# Fitting a nanobody to the helical face of a DUF6877 protein

The most distinctive residue of this site is a glycine within a helix, which leaves a hollow among leucines and aromatic rings. It belongs to the target, a DUF6877 domain-containing protein from Limosilactobacillus. All structures and outcomes here are computed predictions, and none has been measured.

Target sequence: MKDGTKRLRELMEEYDFPLEAIDDILYRLGLHFLSGGQPTDDYVWMQVRYFENLVKFGKVARKEKVK

Starting nanobody (VHH): QVQLQESGGGLVQAGGSLRLSCAASGTTFIILLAGWYRQAPGKERELVASITFNGRTDYADSVKGRFTISRDNAKNTVYLQMNSLKPEDTAVYYCAVFVVDISRGGELTAYWGQGTQVTVSS

A model of the two together, with the target as the first chain:
Amino acid sequence: MKDGTKRLRELMEEYDFPLEAIDDILYRLGLHFLSGGQPTDDYVWMQVRYFENLVKFGKVARKEKVK
Amino acid sequence: QVQLQESGGGLVQAGGSLRLSCAASGTTFIILLAGWYRQAPGKERELVASITFNGRTDYADSVKGRFTISRDNAKNTVYLQMNSLKPEDTAVYYCAVFVVDISRGGELTAYWGQGTQVTVSS
Repeated sequence: MKDGTKRLRELMEEYDFPLEAIDDILYRLGLHFLSGGQPTDDYVWMQVRYFENLVKFGKVARKEKVK
Repeated sequence: QVQLQESGGGLVQAGGSLRLSCAASGTTFIILLAGWYRQAPGKERELVASITFNGRTDYADSVKGRFTISRDNAKNTVYLQMNSLKPEDTAVYYCAVFVVDISRGGELTAYWGQGTQVTVSS
């Protein structure tokens, strides 16, 4: 299984997700890993898909590239 | 690697206060979520308080209004201020962090402290 956290980081680097959505995802992932969860688990990929859906449905904008 | 060092535990009279500290040290990292957990004898470990990198806090109902979690990003330290302590708060308190390790290409991982005993006498 692929590491879902790599995909999640790519999304967060490219798009301006709402602060509350970022907080929710990091909280859920934090509790998951603290309970012995793995970065390849379906639960991690569920969070990735949540962010991907926000992008797909136009709920977030690409970050402005500085420099 | 990240190492966590808890301090501030001890024996206190009911109604008293304690402030727990959790200093995180090691390679370059950012704490994305920090939490305090507690485990009393014969009970399961429970989440007491958590704080995200953006400062959002969450608390167990049993401690709301009495406990406050905070963090000092410059010191990579997480605190738990415990006021109006009750005998029921007696437990081993564990610091736990979920971090991104900058020196390892942004790897996400979790660390636990060794725990510090809090004893509240009546």

Numbering is sequential along each chain, not an antibody scheme. Substituted residues are always the binder's, and the residues they touch are the target's.

## Mutant 1

Phenylalanine goes in place of Leu33 (CDR1), leucine in place of Phe98 and phenylalanine in place of Leu108 (both CDR3). The first two old residues flank target Gly30, while Leu108 reaches only Thr5.

The result is a large predicted gain, and all three carry forward. Binder Phe33 trades Leu31 for Leu34, Leu98 keeps its predecessor's partners, and Phe108 adds target Arg9, Leu29 and Phe33. That wider nonpolar coverage is a plausible reason, though no substitution is isolated.

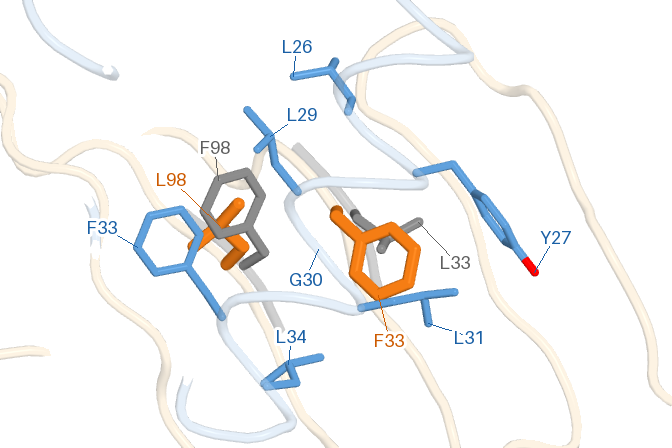
Phenylalanine at 33 and leucine at 98 near target Tyr27, Gly30 and Leu34, with old side chains gray, new ones orange and target residues blue. Here and below, any dashes link polar atoms that lie close in one sampled model; only those that persist from model to model count as bonds in the text.

## Mutant 2

This has glutamine in place of Leu32, which rests against Leu26, and glycine in place of the broadly packed Phe108.

The pair is expected to hurt badly. No reliable pose emerges, perhaps because both substitutions remove hydrophobic surface.

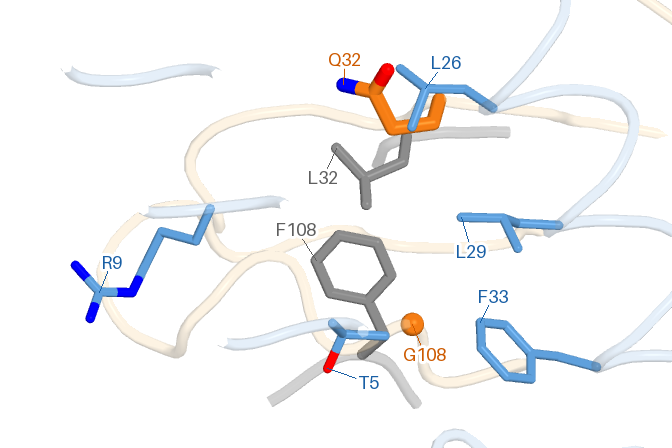
Glycine at 108 and glutamine at 32, with target Thr5, Leu26 and Phe33.

## Mutant 3

Aspartate goes in place of Asn54 (CDR2), glutamate in place of Leu98 and isoleucine in place of Gly106. Asn54 hydrogen-bonds to Asp23, Leu98 covers Gly30, and Gly106 makes a backbone bond to Arg9.

A large predicted loss follows, with no dependable pose. Negative charge probably suits neither the neighborhood of target Asp23 nor the nonpolar hollow.

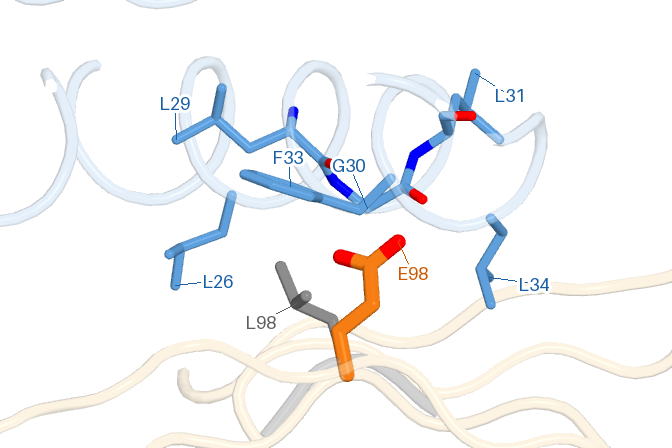
Glutamate at 98, overlaid on the earlier pose near target Leu29, Gly30 and Phe33.

## Mutant 4

Here threonine stands in place of Leu32, the Leu26 contact, and asparagine in place of Thr52, which hydrogen-bonds to Asp23 and lies against Asp23, Leu26 and Tyr27.

This is expected to hurt greatly. Thr32 still reaches Leu26, but Asn52 keeps only the hydrogen bond, suggesting that threonine's packing at 52 matters too.

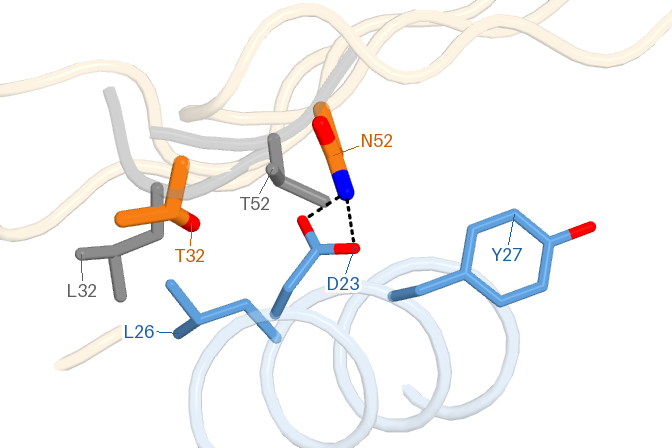
Asparagine at 52 and threonine at 32, beside target Asp23, Leu26 and Tyr27.

## Mutant 5

Tyrosine goes in place of binder Phe33, over Gly30; glycine in place of Arg56, which salt-bridges Asp24; and tryptophan in place of Gly106, by Arg9.

The predicted loss is large and the pose uncertain. A buried hydroxyl, a missing charge or a crowded loop could each be responsible.

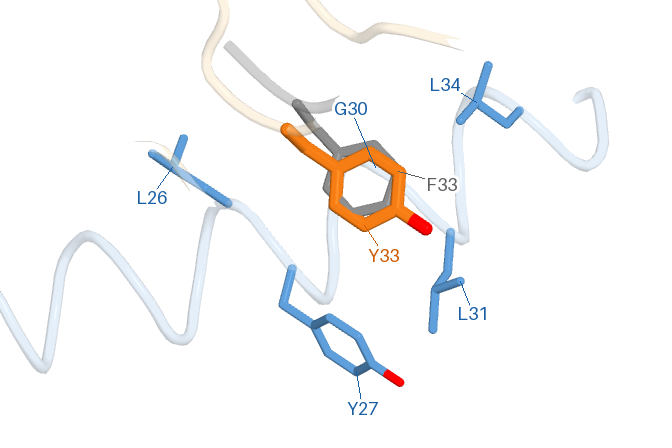
Tyrosine at 33, with target Tyr27, Gly30 and Leu34.

## Mutant 6

Next comes methionine in place of binder Phe33, which touches Tyr27, Gly30 and Leu34, and lysine in place of Arg56, which touches Asp23, Asp24 and Tyr27.

Together they are expected to hurt. Met33 exchanges Leu34 for Leu26, and Lys56 keeps the salt bridge but leaves Tyr27. Flat groups may fit this surface better than flexible chains.

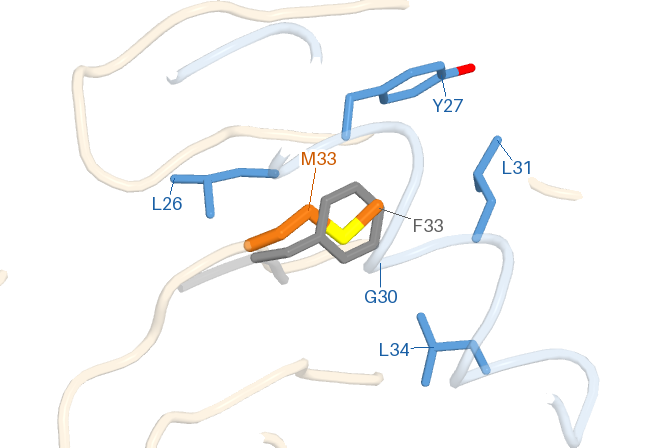
Methionine at 33, near target Leu26, Tyr27 and Gly30.

## Mutant 7

Aspartate goes in place of Thr28, a CDR1 residue without a stable contact, and tyrosine in place of Asn54, which touches only Asp23.

This is a predicted gain, and both join the best design so far. Asp28 stays off the interface, while Tyr54 reaches Leu19 and Ile22, and binder residues 54 to 56 make backbone hydrogen bonds to Asp23. The ring probably covers nonpolar surface beyond asparagine's reach.

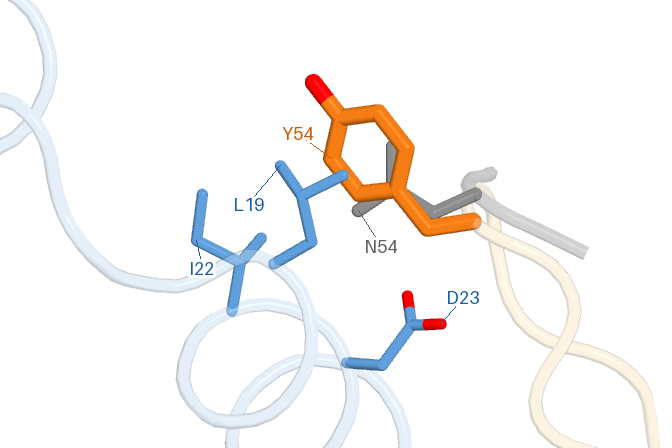
Tyrosine at 54, with target Leu19, Ile22 and Asp23.

## Mutant 8

This mutant has tryptophan in place of binder Phe33, over the glycine hollow, and arginine in place of Phe108, whose partners include Arg9 and Leu29.

It is expected to hurt severely and yields no trustworthy pose. Tryptophan may be too bulky, and arginine brings like charge toward target Arg9.

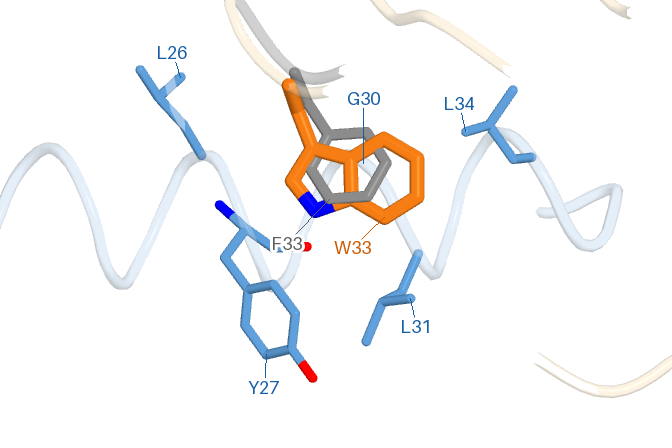
Tryptophan at 33, among target Tyr27, Gly30, Leu31 and Leu34.

## Mutant 9

CDR2 takes tyrosine in place of Ser50, leucine in place of Thr52 and glutamate in place of Phe53. Thr52 hydrogen-bonds to Asp23, while the others only graze the helix.

The outcome is a predicted loss. Tyr50 lies against Tyr27 and Leu52 preserves the packing, but positions 52, 54 and 55 lose their hydrogen bonds to Asp23, likely leaving that carboxylate poorly satisfied.

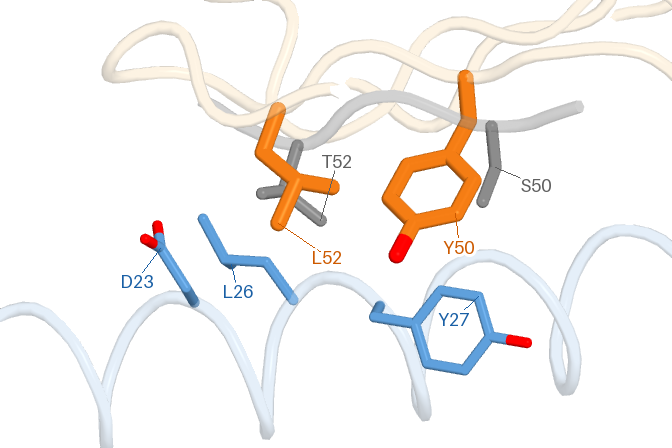
Leucine at 52 and tyrosine at 50, facing target Asp23, Leu26 and Tyr27.

## Mutant 10

Phenylalanine goes in place of both Leu32 (on Leu26) and Tyr54 (on Leu19, Ile22 and Asp23), with lysine in place of Arg56, the partner of Asp24.

These conservative changes bring a large predicted loss. Both rings retain the old contacts, but Lys56 leaves Tyr27, and positions 55 and 56 lose their backbone bonds to Asp23. The loop may sit less well.

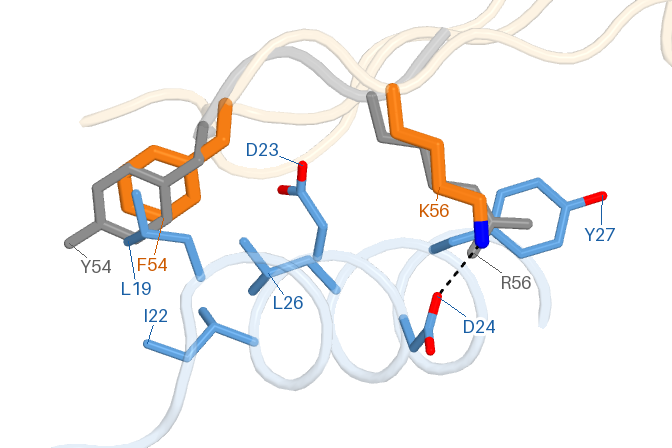
Phenylalanine at 54 and lysine at 56, near target Leu19, Asp23 and Asp24.

## Mutant 11

Valine goes in place of Asp58, which leans on Tyr27; glutamine in place of Leu98, over Gly30; and leucine in place of Glu107, which brushes Arg9.

The set is expected to hurt badly, and the pose is unresolved. As in mutant 3, a polar group at 98 is a reasonable suspect.

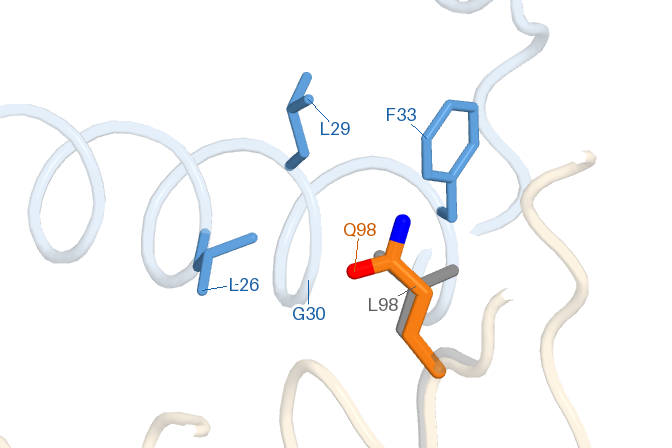
Glutamine at 98, with target Leu29, Gly30 and Phe33.

## Mutant 12

Here aspartate is in place of Ser50 and leucine in place of Phe53, both marginal contacts, with alanine in place of the salt-bridging Arg56.

The predicted loss is large. Asp50 meets Tyr27 and Leu53 meets Leu26, but Ala56 reaches neither Asp24 nor Tyr27. Removing positive charge and adding negative charge probably suits this acidic patch poorly.

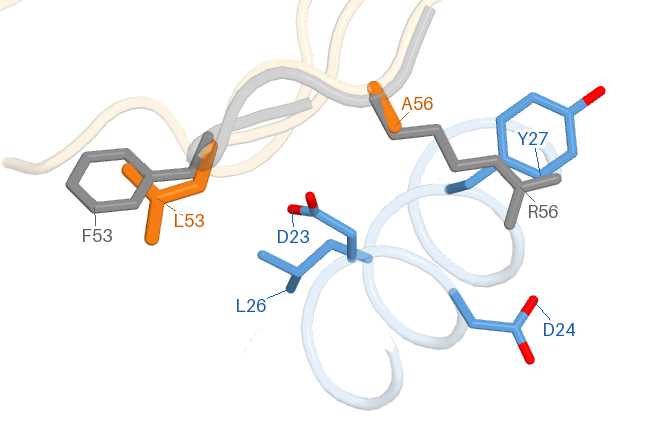
Alanine at 56 and leucine at 53, beside target Asp23, Asp24 and Leu26.

## Mutant 13

Asparagine returns in place of Tyr54, which covers Leu19 and Ile22, and arginine goes in place of Gly106, which bonds to Arg9.

This is expected to hurt. Arg106 keeps that backbone bond and adds a salt bridge to Glu13, yet the ring's packing and the backbone bonds from 54 to 56 disappear. That supports tyrosine's role in mutant 7.

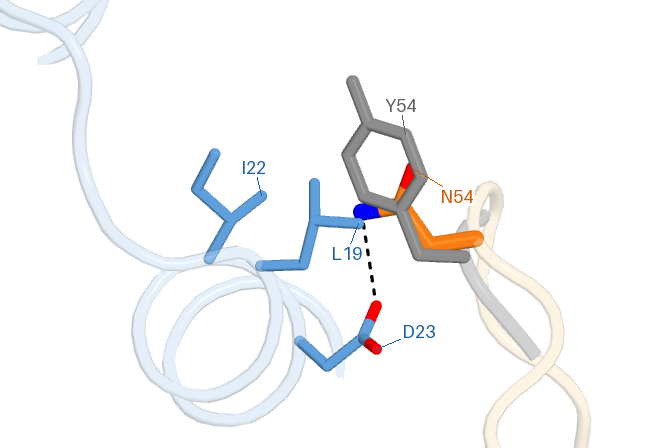
Asparagine at 54, with target Leu19, Ile22 and Asp23.

## Mutant 14

Leucine goes in place of Phe53, which grazes Asp23 and Leu26; serine in place of Val100, which has no lasting contact; and tryptophan in place of Phe108, on target Thr5, Arg9, Leu29 and Phe33.

The trio is expected to help and carries forward. Leu53 settles against Leu26 and makes a backbone bond to Asp23, while Trp108 trades Arg9 for Leu26. Fuller burial of that target leucine may explain the gain.

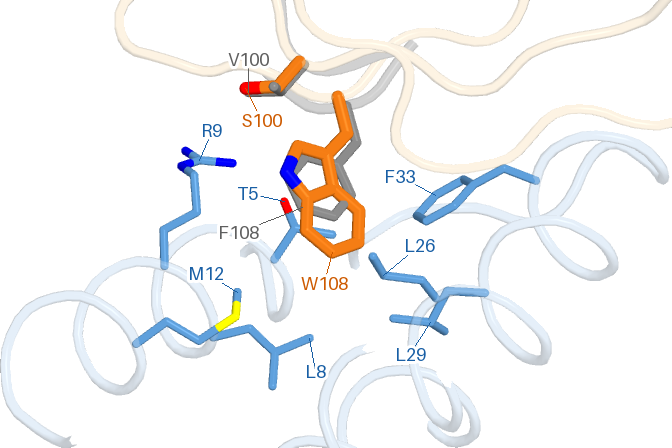
Tryptophan at 108 and serine at 100, with target Thr5, Leu26, Leu29 and Phe33.

## Mutant 15

This has phenylalanine in place of Tyr54 (on Leu19, Ile22 and Asp23), asparagine in place of Asp58 (on Tyr27) and leucine in place of the wide-reaching Trp108.

A predicted loss results. Phe54 and Asn58 keep the old partners, but Leu108 touches only Thr5, making lost coverage there the likeliest cause.

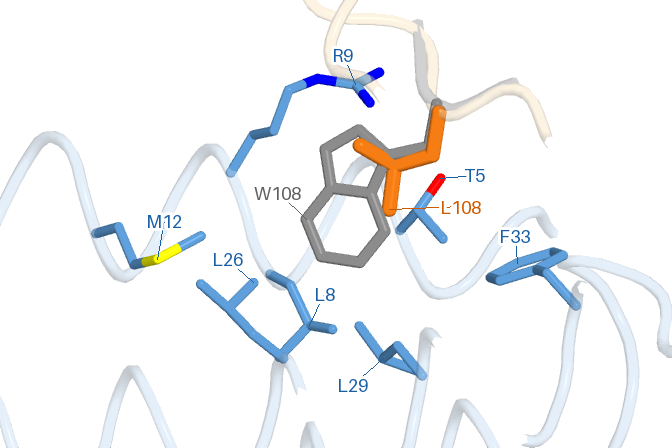
Leucine at 108, near target Thr5, Leu26, Leu29 and Phe33.

## Mutant 16

Histidine goes in place of Arg56, the Asp24 partner; asparagine in place of Trp108, on the patch around Leu29; and valine in place of Tyr111, which skims Leu34.

These are expected to hurt greatly. His56 forms no salt bridge, Asn108 hardly reaches the target, and Val111 has no steady partner. Both ends of the interface appear to suffer.

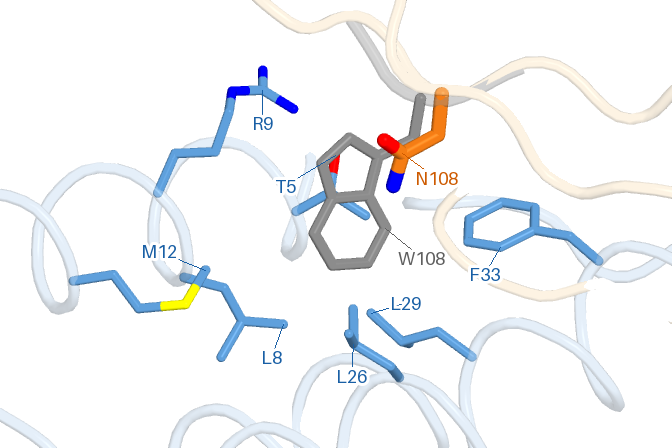
Asparagine at 108, with target Thr5, Arg9 and Phe33.

## Mutant 17

Tryptophan stands in place of both Leu32 (on Leu26) and Tyr54 (on Leu19, Ile22 and Asp23), with serine in place of Ala96 (on Leu34).

The predicted loss is large, without a credible pose. Crowding by the bigger rings is possible, but there are no contacts to confirm it.

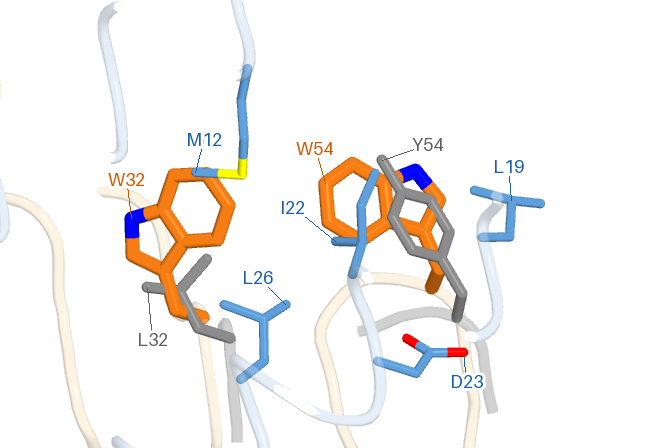
Tryptophans at 54 and 32, near target Leu19, Ile22 and Leu26.

## Mutant 18

Arginine goes in place of Tyr54, on Leu19, Ile22 and Asp23, and valine in place of Leu98, on target Gly30 and Phe33.

The pair is expected to hurt badly. Val98 adds Leu34, but Arg54 leaves Asp23, and binder Leu53 loses its contacts. A charge against nonpolar residues may unsettle CDR2.

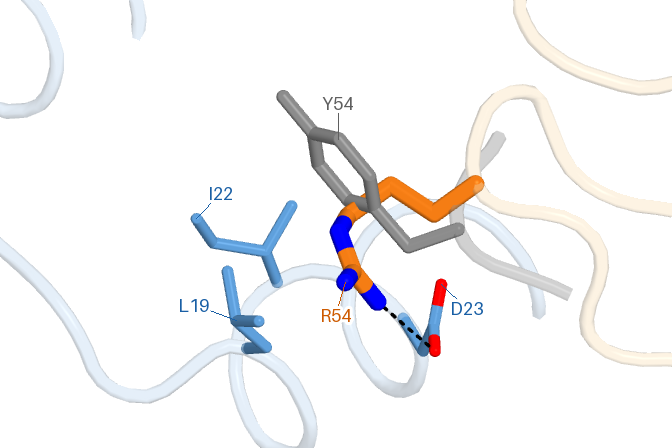
Arginine at 54, with target Leu19, Ile22 and Asp23.

## Mutant 19

Asparagine goes in place of Leu32, glycine in place of Asp58 and leucine in place of Ala96. The old residues touch Leu26, Tyr27 and Leu34, respectively.

This gives a large predicted loss and no reliable pose. Packing is probably lost at 32 and 58, and leucine may overfill the space at 96.

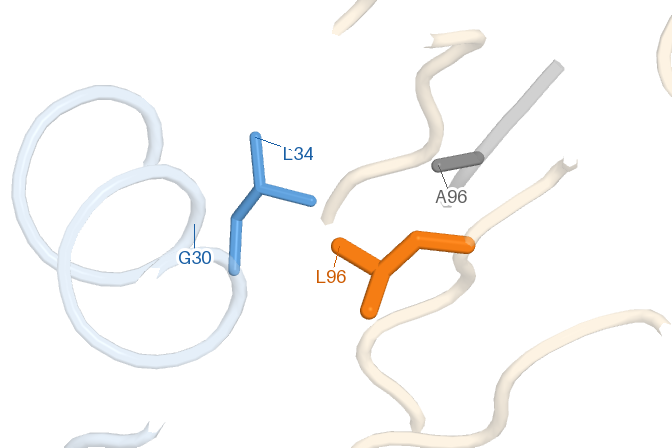
Leucine at 96, beside target Gly30 and Leu34.

## What the predictions favor

The best design overall is mutant 14, which also carries the substitutions of mutants 1 and 7. It is a large predicted gain over the start, with a confidently modelled interface.

Final sequence: QVQLQESGGGLVQAGGSLRLSCAASGTDFIILFAGWYRQAPGKERELVASITLYGRTDYADSVKGRFTISRDNAKNTVYLQMNSLKPEDTAVYYCAVLVSDISRGGEWTAYWGQGTQVTVSS

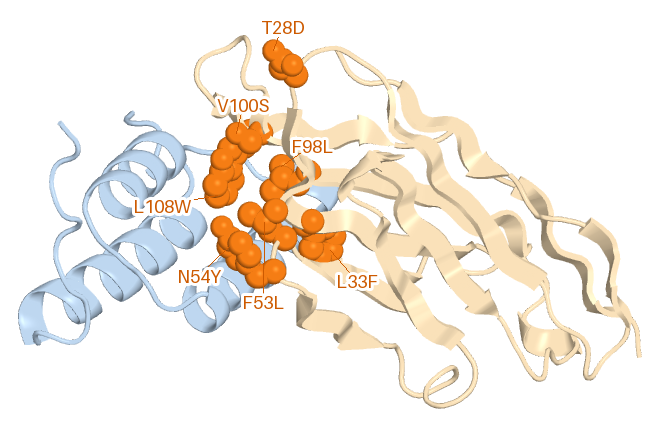
The final complex, with the target pale blue, the binder pale orange and side chains that differ from the start as orange spheres.

Around target Gly30 and Leu34, the predictions favor a fitted nonpolar surface: binder Phe33, Leu98 and small Ala96, backed by framework Tyr37 and Trp112. They favor leucines at 32 and 53 against target Leu26, and a large aromatic at 108 spanning target Thr5, Leu29 and Phe33.

At the acidic patch, they favor Thr52 and the CDR2 backbone bonding to target Asp23, Tyr54 covering target Leu19 and Ile22, and Arg56 pairing with target Asp24 while lying against Tyr27.

They disfavor polar residues at 32 or 98, small or charged ones at 108, tryptophan at 32, 33 or 54, and replacing Thr52 or Arg56. Because every mutant combines substitutions, these single-position preferences remain inferences.